# Designing a minibinder against a DUF2703 domain-containing protein

The target is a DUF2703 domain-containing protein from Candidatus Bathyarchaeota archaeon.

Target sequence: MKIKIELLHTKDCPYWKEALKTIIEIINEYKIDAELKAITIGGIRKAEKYSFPGSPTIRINGVDIDPKYKGGIGLGYRIYFYNGKPYGYPPRKMIITALKNLGAIP

Starting binder: MDERVLRVLRGEEDLEPYVREIREIARELGLSESKTRVYVQLERVEVEQYREDGEEALASDFSEGPREILEEAVRELQ

This is the structural model for those sequences.
């Protein structure tokens, strides 16, 4: 089954292209059958429409990749914590783990 | 912004000839096949994003043509 990966980001986000590149590299490495889209969140109305909690956000089949996700709506930056360290975008292993939990990677 | 890139972003020219150009330039510059595929896929996603989101997405770096973007990528590897 084809999975849907969405990258949502604000216009001023400094990390969204690096996040997109990482997703593409993972898709290629694991030969995942995915539809990948990047979506610009230009203002609060669109943030509300997409339930966007901050930049960048990655969803796989509509589910946020961060297991600690708590919701919220805002145009600020997200901080991702992985192994006790902060990141301005999801680490590669966080994305891989989310894909494994959904069965897209064995 | 490169006028050819603008026509592609606006849907006035087909995406596939543009993607083929990106692939050819990447190979001329010596990028590996795996890196070439990554950059081709990046450009597809960004063009599709612009076609859906319009000027909202234009803050992305479409100010230069594909050769300049790929040359910068090669310089960062050095």
């Amino acid at each position: 089954m084809k999975i849907k990966i969405e990258l949502l980001h604000t216009k001023d986000c400094p990390y969204w292209k690096e996040a997109l590149k990482t997703i593409i590299e993972i898709i290629n490495e694991y030969k995942i059958d995915a539809e990948l889209k990047a979506i610009t969140i230009g203002g609060i109305r669109k943030a509300e429409k997409y339930s966007f909690p901050g930049s960048p956000t990655i969803r796989i089949n509509g589910v946020d990749i961060d297991p600690k996700y708590k919701g919220g709506i805002g145009l600020g930056y997200r901080i991702y914590f992985y192994n006790g360290k902060p990141y301005g975008y999801p680490p590669r292993k966080m994305i891989i783990t989310a894909l494994k939990n959904l069965g897209a990677i064995p | 912004m490169d006028e050819r890139v603008l026509r592609v972003l606006r849907g006035e020219e087909d995406l596939e000839p543009y993607v083929r150009e990106i692939r050819e330039i990447a190979r001329e510059l010596g990028l590996s096949e795996s890196k070439t595929r990554v950059y081709v896929q990046l450009e597809r996603v960004e063009v599709e994003q612009y076609r859906e989101d319009g000027e909202e997405a234009l803050a992305s770096d479409f100010s230069e043509g594909p050769r300049e973007i790929l040359e910068e990528a090669v310089r960062e590897l050095q």

All structures and changes in binding here are computed predictions, not measurements.

## E46M

Q: The starting binder is our first reference. Its E46, in helix 3, forms a salt bridge with target K17. How does E46M affect recognition of the target?

A: Predicted recognition improves, and this variant becomes the reference. M46 packs against target W16 and K17, suggesting that nonpolar contact here outweighs the salt bridge.

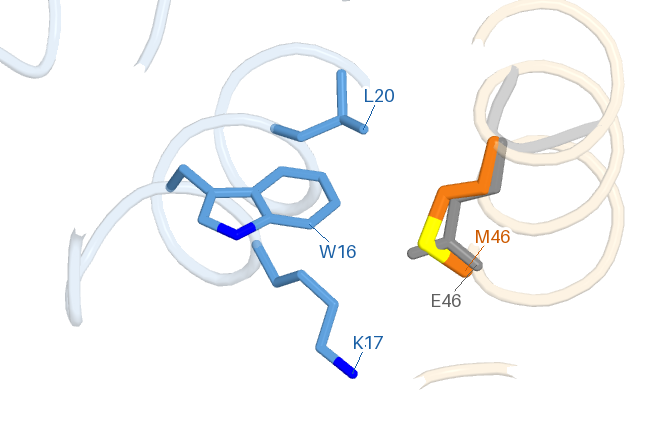
E46M near target W16, K17 and L20, with the old side chain gray, the new one orange and target residues blue. Only one of the repeated predictions is pictured each time, with dashes for its possible hydrogen bonds; a bond that most other predictions lack is treated as absent in the text.

## Y39N and L42Q

Q: In helix 3, binder Y39 grazes target K21, while L42 rests on L20 and I24. Would you expect Y39N with L42Q to help engagement?

A: No, predicted engagement is far poorer, with no reliable placement of the binder. A polar glutamine may suit this hydrophobic patch badly, though Y39N could also contribute.

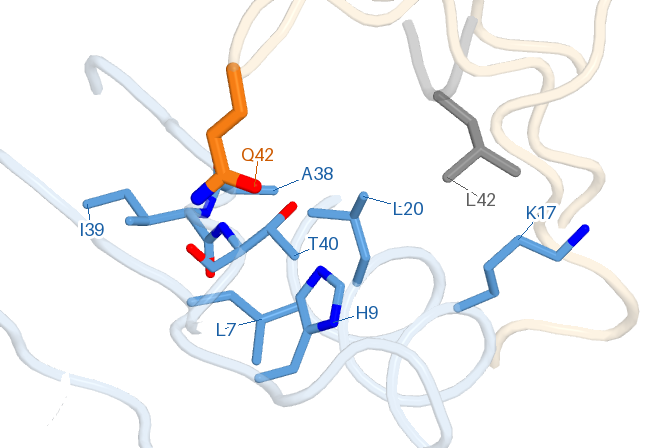
L42Q, overlaid on the reference pose, near target K17 and L20.

## D53E and L77E

Q: Binder D53, in helix 3, hydrogen-bonds to target T40, including its backbone, and pairs with K46. L77, in helix 5, has no lasting target contact. What would you expect from D53E with L77E?

A: Expect stronger binding, probably; both changes enter the reference. E53 keeps those bonds and reaches target I39, while E77 stays off the target and binder E56 stops packing against G42. The longer acid may help, but neither change is tested alone.

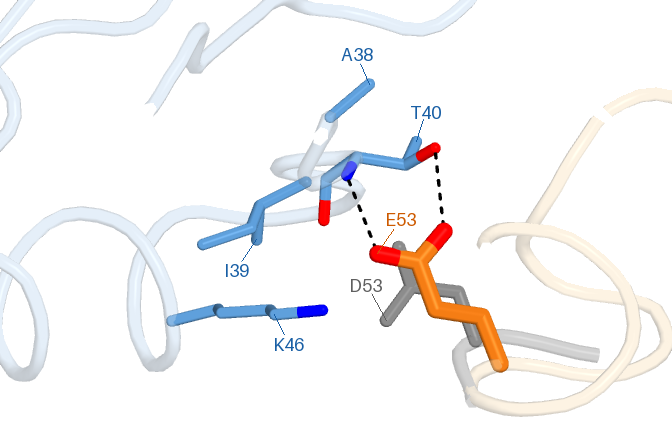
D53E beside target I39, T40 and K46.

## V38F and E48K

Q: In helix 3, binder V38 sits against target K21, I24 and E25, while E48 has no regular partner. True or false: V38F with E48K strengthens binding.

A: False; predicted binding is far weaker, and no convincing complex emerges. The ring may be hard to accommodate, or the charge reversal may be unfavorable near this lysine-rich surface.

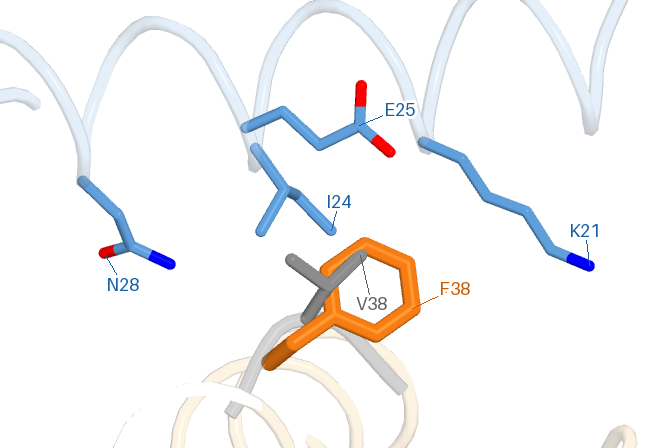
V38F beside target K21, I24, E25 and N28.

## V45L and E56D

Q: Binder V45, in helix 3, contacts target L20, L36 and K37. E56, in helix 4, touches T40, hydrogen-bonds to the G42 backbone and pairs with K46. Before ordering V45L with E56D, should we expect them to hurt binding?

A: Yes, predicted binding suffers. L45 trades target K37 for I24, and D56 only brushes K11, T40 and K46. Either a poorer leucine fit or the shorter acid could be responsible.

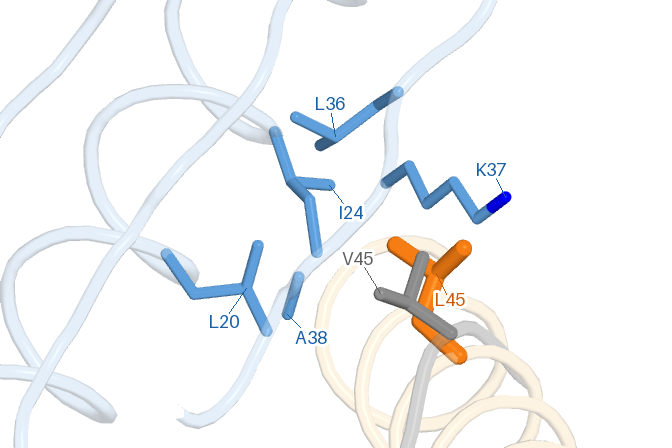
V45L among target L20, I24, L36 and K37.

## E43D, M46E, E48K and I69V

Q: Binder M46 lies against target W16 and K17; E43 and E48 in helix 3 and I69 in helix 5 make no consistent target contact. How do E43D, M46E, E48K and I69V affect recognition?

A: Predicted recognition suffers badly, leaving the binding mode uncertain. Undoing the helpful methionine probably costs something, but glutamate supported a complex in the starting binder, so the other changes likely matter too.

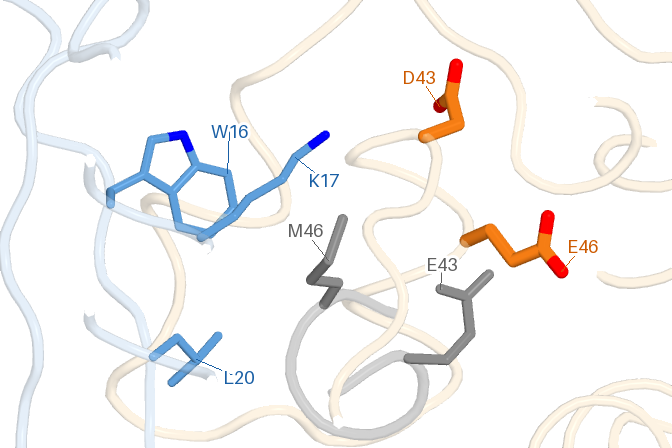
M46E and E43D, overlaid on the reference pose, with target W16, K17 and L20.

## V38I, Q49M, E53G and E56Q

Q: Binder Q49, in helix 3, hydrogen-bonds to target H9 and T40 and touches A38. V38 meets K21, I24 and E25, while E53 and E56 both engage T40 and K46. Would V38I, Q49M, E53G and E56Q help?

A: No, they should hinder engagement. I38 loses target K21, M49 packs against H9, W16 and A38 without hydrogen bonds, G53 loses contact, and Q56 only hydrogen-bonds to K46. The thinner polar network is a plausible cause.

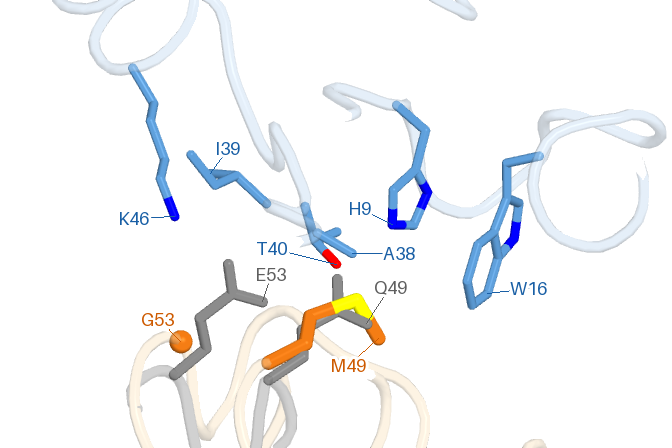
Q49M and E53G near target H9, W16, T40 and K46.

## Q49R and E56T

Q: Binder Q49 bonds to target H9 and T40, and E56 engages T40, G42 and K46. What would you expect from Q49R with E56T?

A: Expect weaker binding, likely. R49 keeps both hydrogen bonds and reaches target W16, as does binder D61, but T56 disengages. Binder V45, M46 and E53 lose target K37, K17 and I39 respectively, so the helix may sit less snugly.

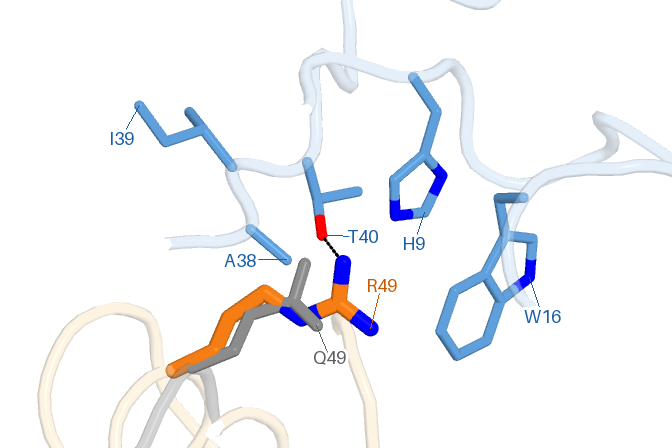
Q49R near target H9, W16, A38 and T40.

## Q49F and E55Q

Q: Binder Q49 links target H9 and T40, whereas E55, in a loop, has no settled contact. True or false: Q49F with E55Q strengthens binding.

A: False; modelled binding is much weaker, without a dependable pose. Phenylalanine cannot supply glutamine's hydrogen bonds, which may contribute, as may the loss of charge at 55.

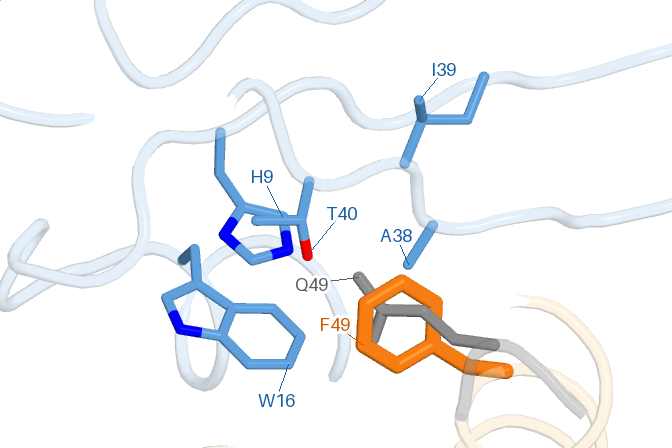
Q49F near target H9, W16, A38 and T40.

## Q49W and L58D

Q: Binder Q49 bonds to target H9 and T40, and L58, in helix 4, leans on K11. Before we order Q49W with L58D, do they hurt binding?

A: Yes, computed binding suffers. W49 packs against target H9, W16 and A38 and bonds to T40, so a large ring can fit. However, the H9 bond goes, D58 disengages, binder E53 loses a T40 bond and V45 leaves K37, losses that may outweigh the added packing.

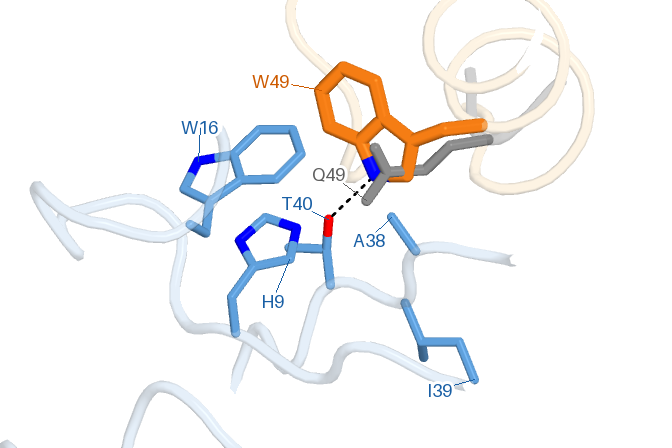
Q49W near target H9, W16, A38 and T40.

## Q41F, E53R, E55D and D61M

Q: Binder Q41, in helix 3, touches target I24. E53 pairs with K46, D61 in helix 4 pairs with K17, and E55 has no stable partner. What do Q41F, E53R, E55D and D61M do to recognition?

A: Predicted recognition drops sharply, and no trustworthy arrangement is found. Removing two salt-bridging acids and putting arginine near target K46 is a likely reason, though no change is isolated.

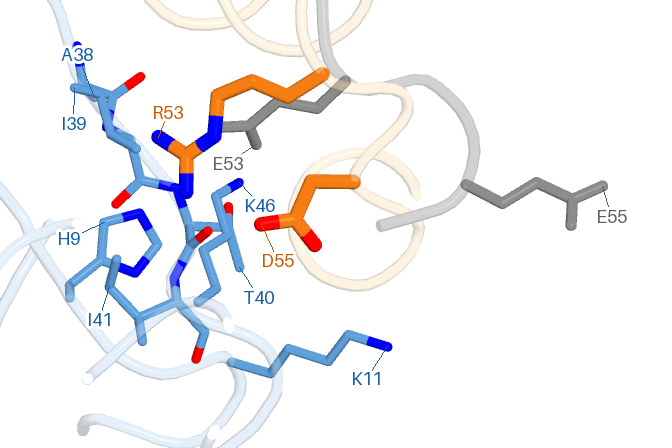
E53R and E55D, overlaid on the reference pose, near target K11, T40 and K46.

## E55H and E56D

Q: Binder E55 makes no lasting contact, while E56 engages target T40, G42 and K46. Would you expect E55H with E56D to help?

A: No, predicted engagement seems unaffected, and the reference stays. H55 skims target K11 and T40, D56 disengages and binder L58 leaves K11. These contacts appear to matter little.

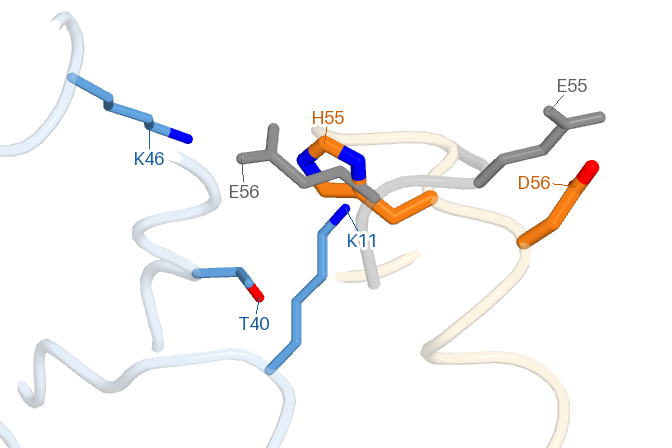
E56D and E55H near target K11, T40 and K46, with the old binder overlaid on the new pose.

## V38F

Q: Binder V38 rests on target K21, I24 and E25. What would you expect from V38F alone?

A: Expect much weaker binding, likely. F38 touches the same residues, but binder V45 loses target K37, M46 loses K17 and E56 loses T40. In this setting, the ring may shift the binder's seating.

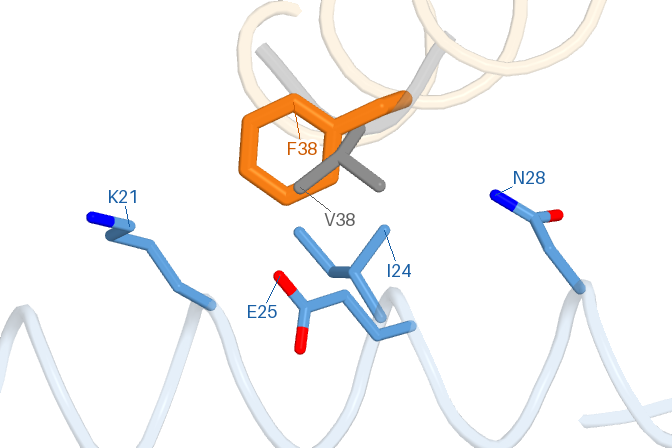
V38F against target K21, I24, E25 and N28.

## V38S, Q41M, L42Q and L58E

Q: Binder V38, Q41 and L42 surround target I24, with L42 also on L20, and L58 touches K11. True or false: V38S, Q41M, L42Q and L58E strengthen binding.

A: False; predicted binding weakens. S38 swaps its packing for a hydrogen bond to target N28, Q42 loses L20, M41 adds I27 and L36, and E58 keeps K11. Binder V45 and M46 each lose a contact too. Polar side chains probably cover this patch less well, although Q42 still allows a complex here.

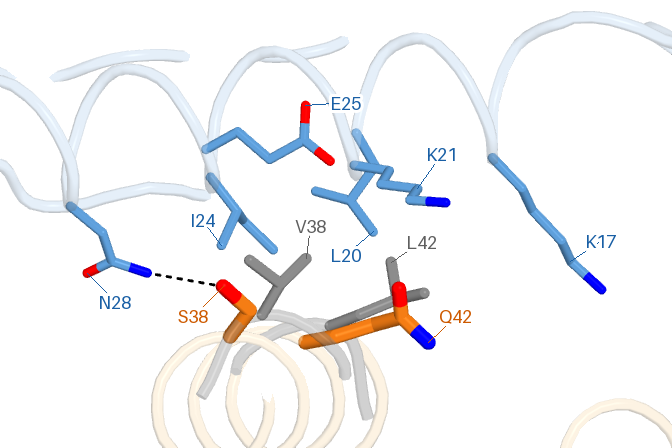
L42Q and V38S near target L20, I24 and N28.

## E56D

Q: Binder E56 touches target T40, bonds to the G42 backbone and pairs with K46. Before E56D alone goes on the order sheet, does it hurt binding?

A: No, it is predicted to be essentially neutral, and the reference stays. D56 keeps only the K46 salt bridge, so the other contacts seem dispensable. This points to V45L as the likelier cause of their joint loss earlier.

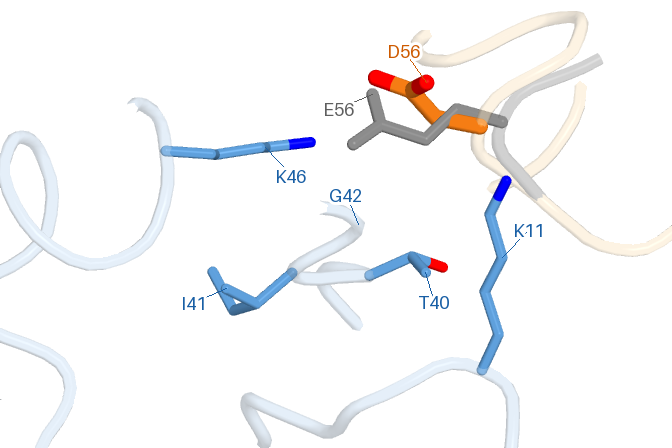
E56D near target T40, G42 and K46.

## V38F, E53D, A59E and D61E

Q: Binder V38 contacts target K21, I24 and E25, and E53 engages I39, T40 and K46. In helix 4, D61 pairs with K17, while A59 has no regular partner. How do V38F, E53D, A59E and D61E affect recognition?

A: Predicted recognition improves, and all four enter the reference. F38 keeps valine's partners, D53 retains its T40 and K46 bonds, and E59 stays off the target. E61 keeps the salt bridge and joins binder L58 against target W16, while E55 settles on K11 and T40. Binder V45 loses K37, and E56 loses T40 and G42.

Better coverage of W16 may explain the gain, but no single change earns the credit. The contacts do not explain why F38, so costly alone, is tolerated here.

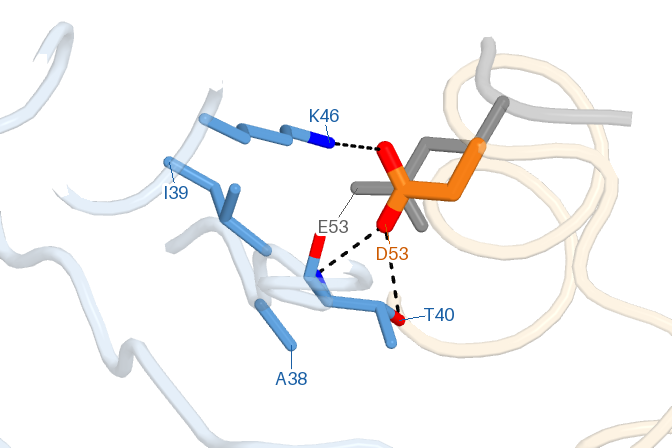
E53D beside target I39, T40 and K46.

## Q49M and D53M

Q: Binder Q49 and D53 both hydrogen-bond to target T40, and also engage H9 and K46 respectively. Would Q49M with D53M help?

A: No, they should greatly hinder engagement; the model finds no credible pose. Methionines cannot replace these hydrogen bonds or the salt bridge, which probably removes an anchor.

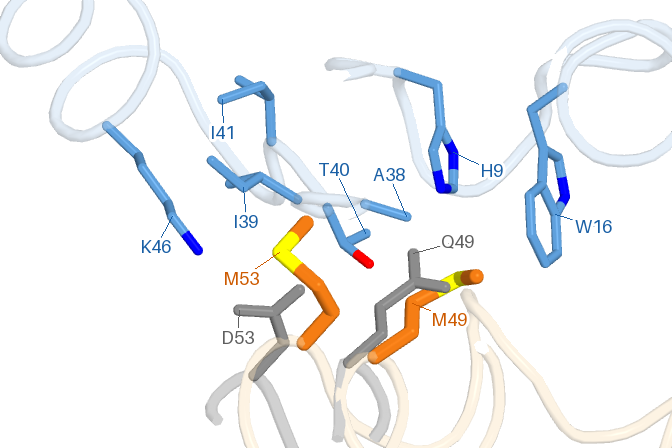
Q49M and D53M, overlaid on the reference pose, near target H9, T40 and K46.

## F38A, D53N, L58Y and E61A

Q: Binder F38 covers target K21, I24 and E25, D53 engages T40 and K46, L58 and E61 touch W16, and E61 pairs with K17. What would you expect from F38A, D53N, L58Y and E61A?

A: Expect far weaker binding, probably, with the binder's position unresolved. Losing two charges and trimming side chains likely weakens several sites at once.

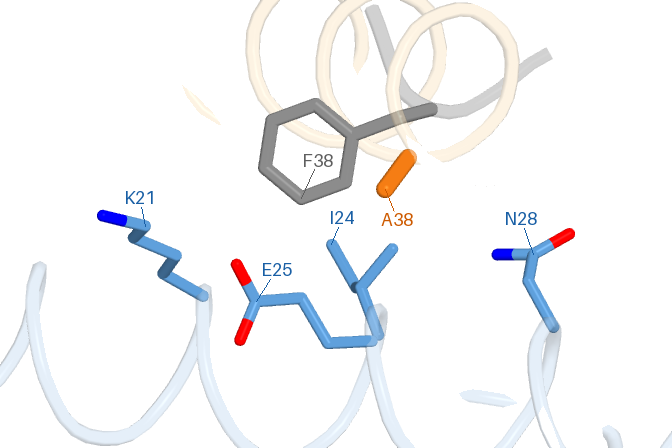
F38A near target K21, I24, E25 and N28.

## Q49Y and E55Y

Q: Binder Q49 bonds to target H9 and T40, and E55 now lies against K11 and T40. True or false: Q49Y with E55Y strengthens binding.

A: False; predicted binding is far weaker, and the complex is poorly defined. Two rigid rings may disturb the polar contacts around target T40, though their separate effects are unknown.

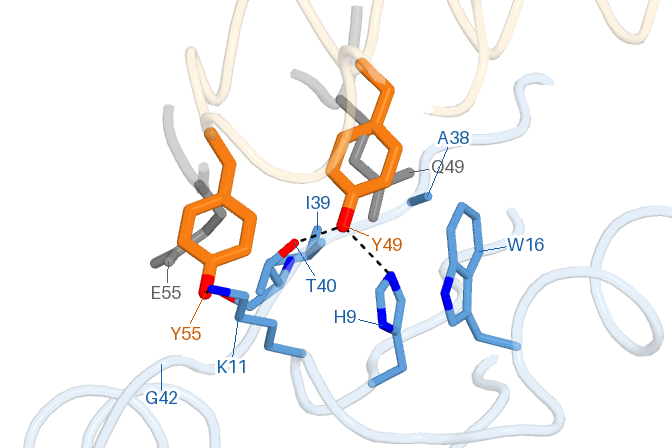
Q49Y and E55Y near target H9, K11, W16 and T40.

## What this target wants from a binder

The best design comes from the V38F, E53D, A59E and D61E variant and also carries E46M and L77E. It has a confidently modelled interface and is predicted to bind far better than the start.

Final binder: MDERVLRVLRGEEDLEPYVREIREIARELGLSESKTRFYVQLERVMVEQYREDGEEALESEFSEGPREILEEAVREEQ

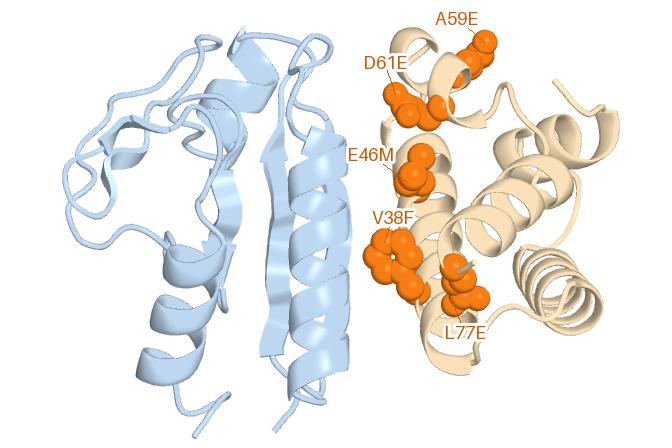
The final complex, with the target pale blue, the binder pale orange and side chains that differ from the start as orange spheres.

The predictions favor a largely nonpolar face on binder helix 3. L42 and V45 cover target L20, helped by Q41 on I24 and F38 on K21, I24 and E25. Phenylalanine at 38 is favored only in its final combination. M46, against target W16 and K17, is the one gain shown in isolation.

Further along, they favor glutamine at binder 49 for target H9 and T40, and either acid at 53 for T40 and K46. Every replacement of Q49 fares worse, though always alongside other changes. In helix 4, L58 and E61 flank target W16, with E61 also pairing with K17. Binder 55 and 56 look more forgiving.

The predictions argue against polar residues at binder 38 and 42, probably against leucine at 45, and against removing the acids at 53 and 61. They also caution against judging a change apart from the rest of the sequence.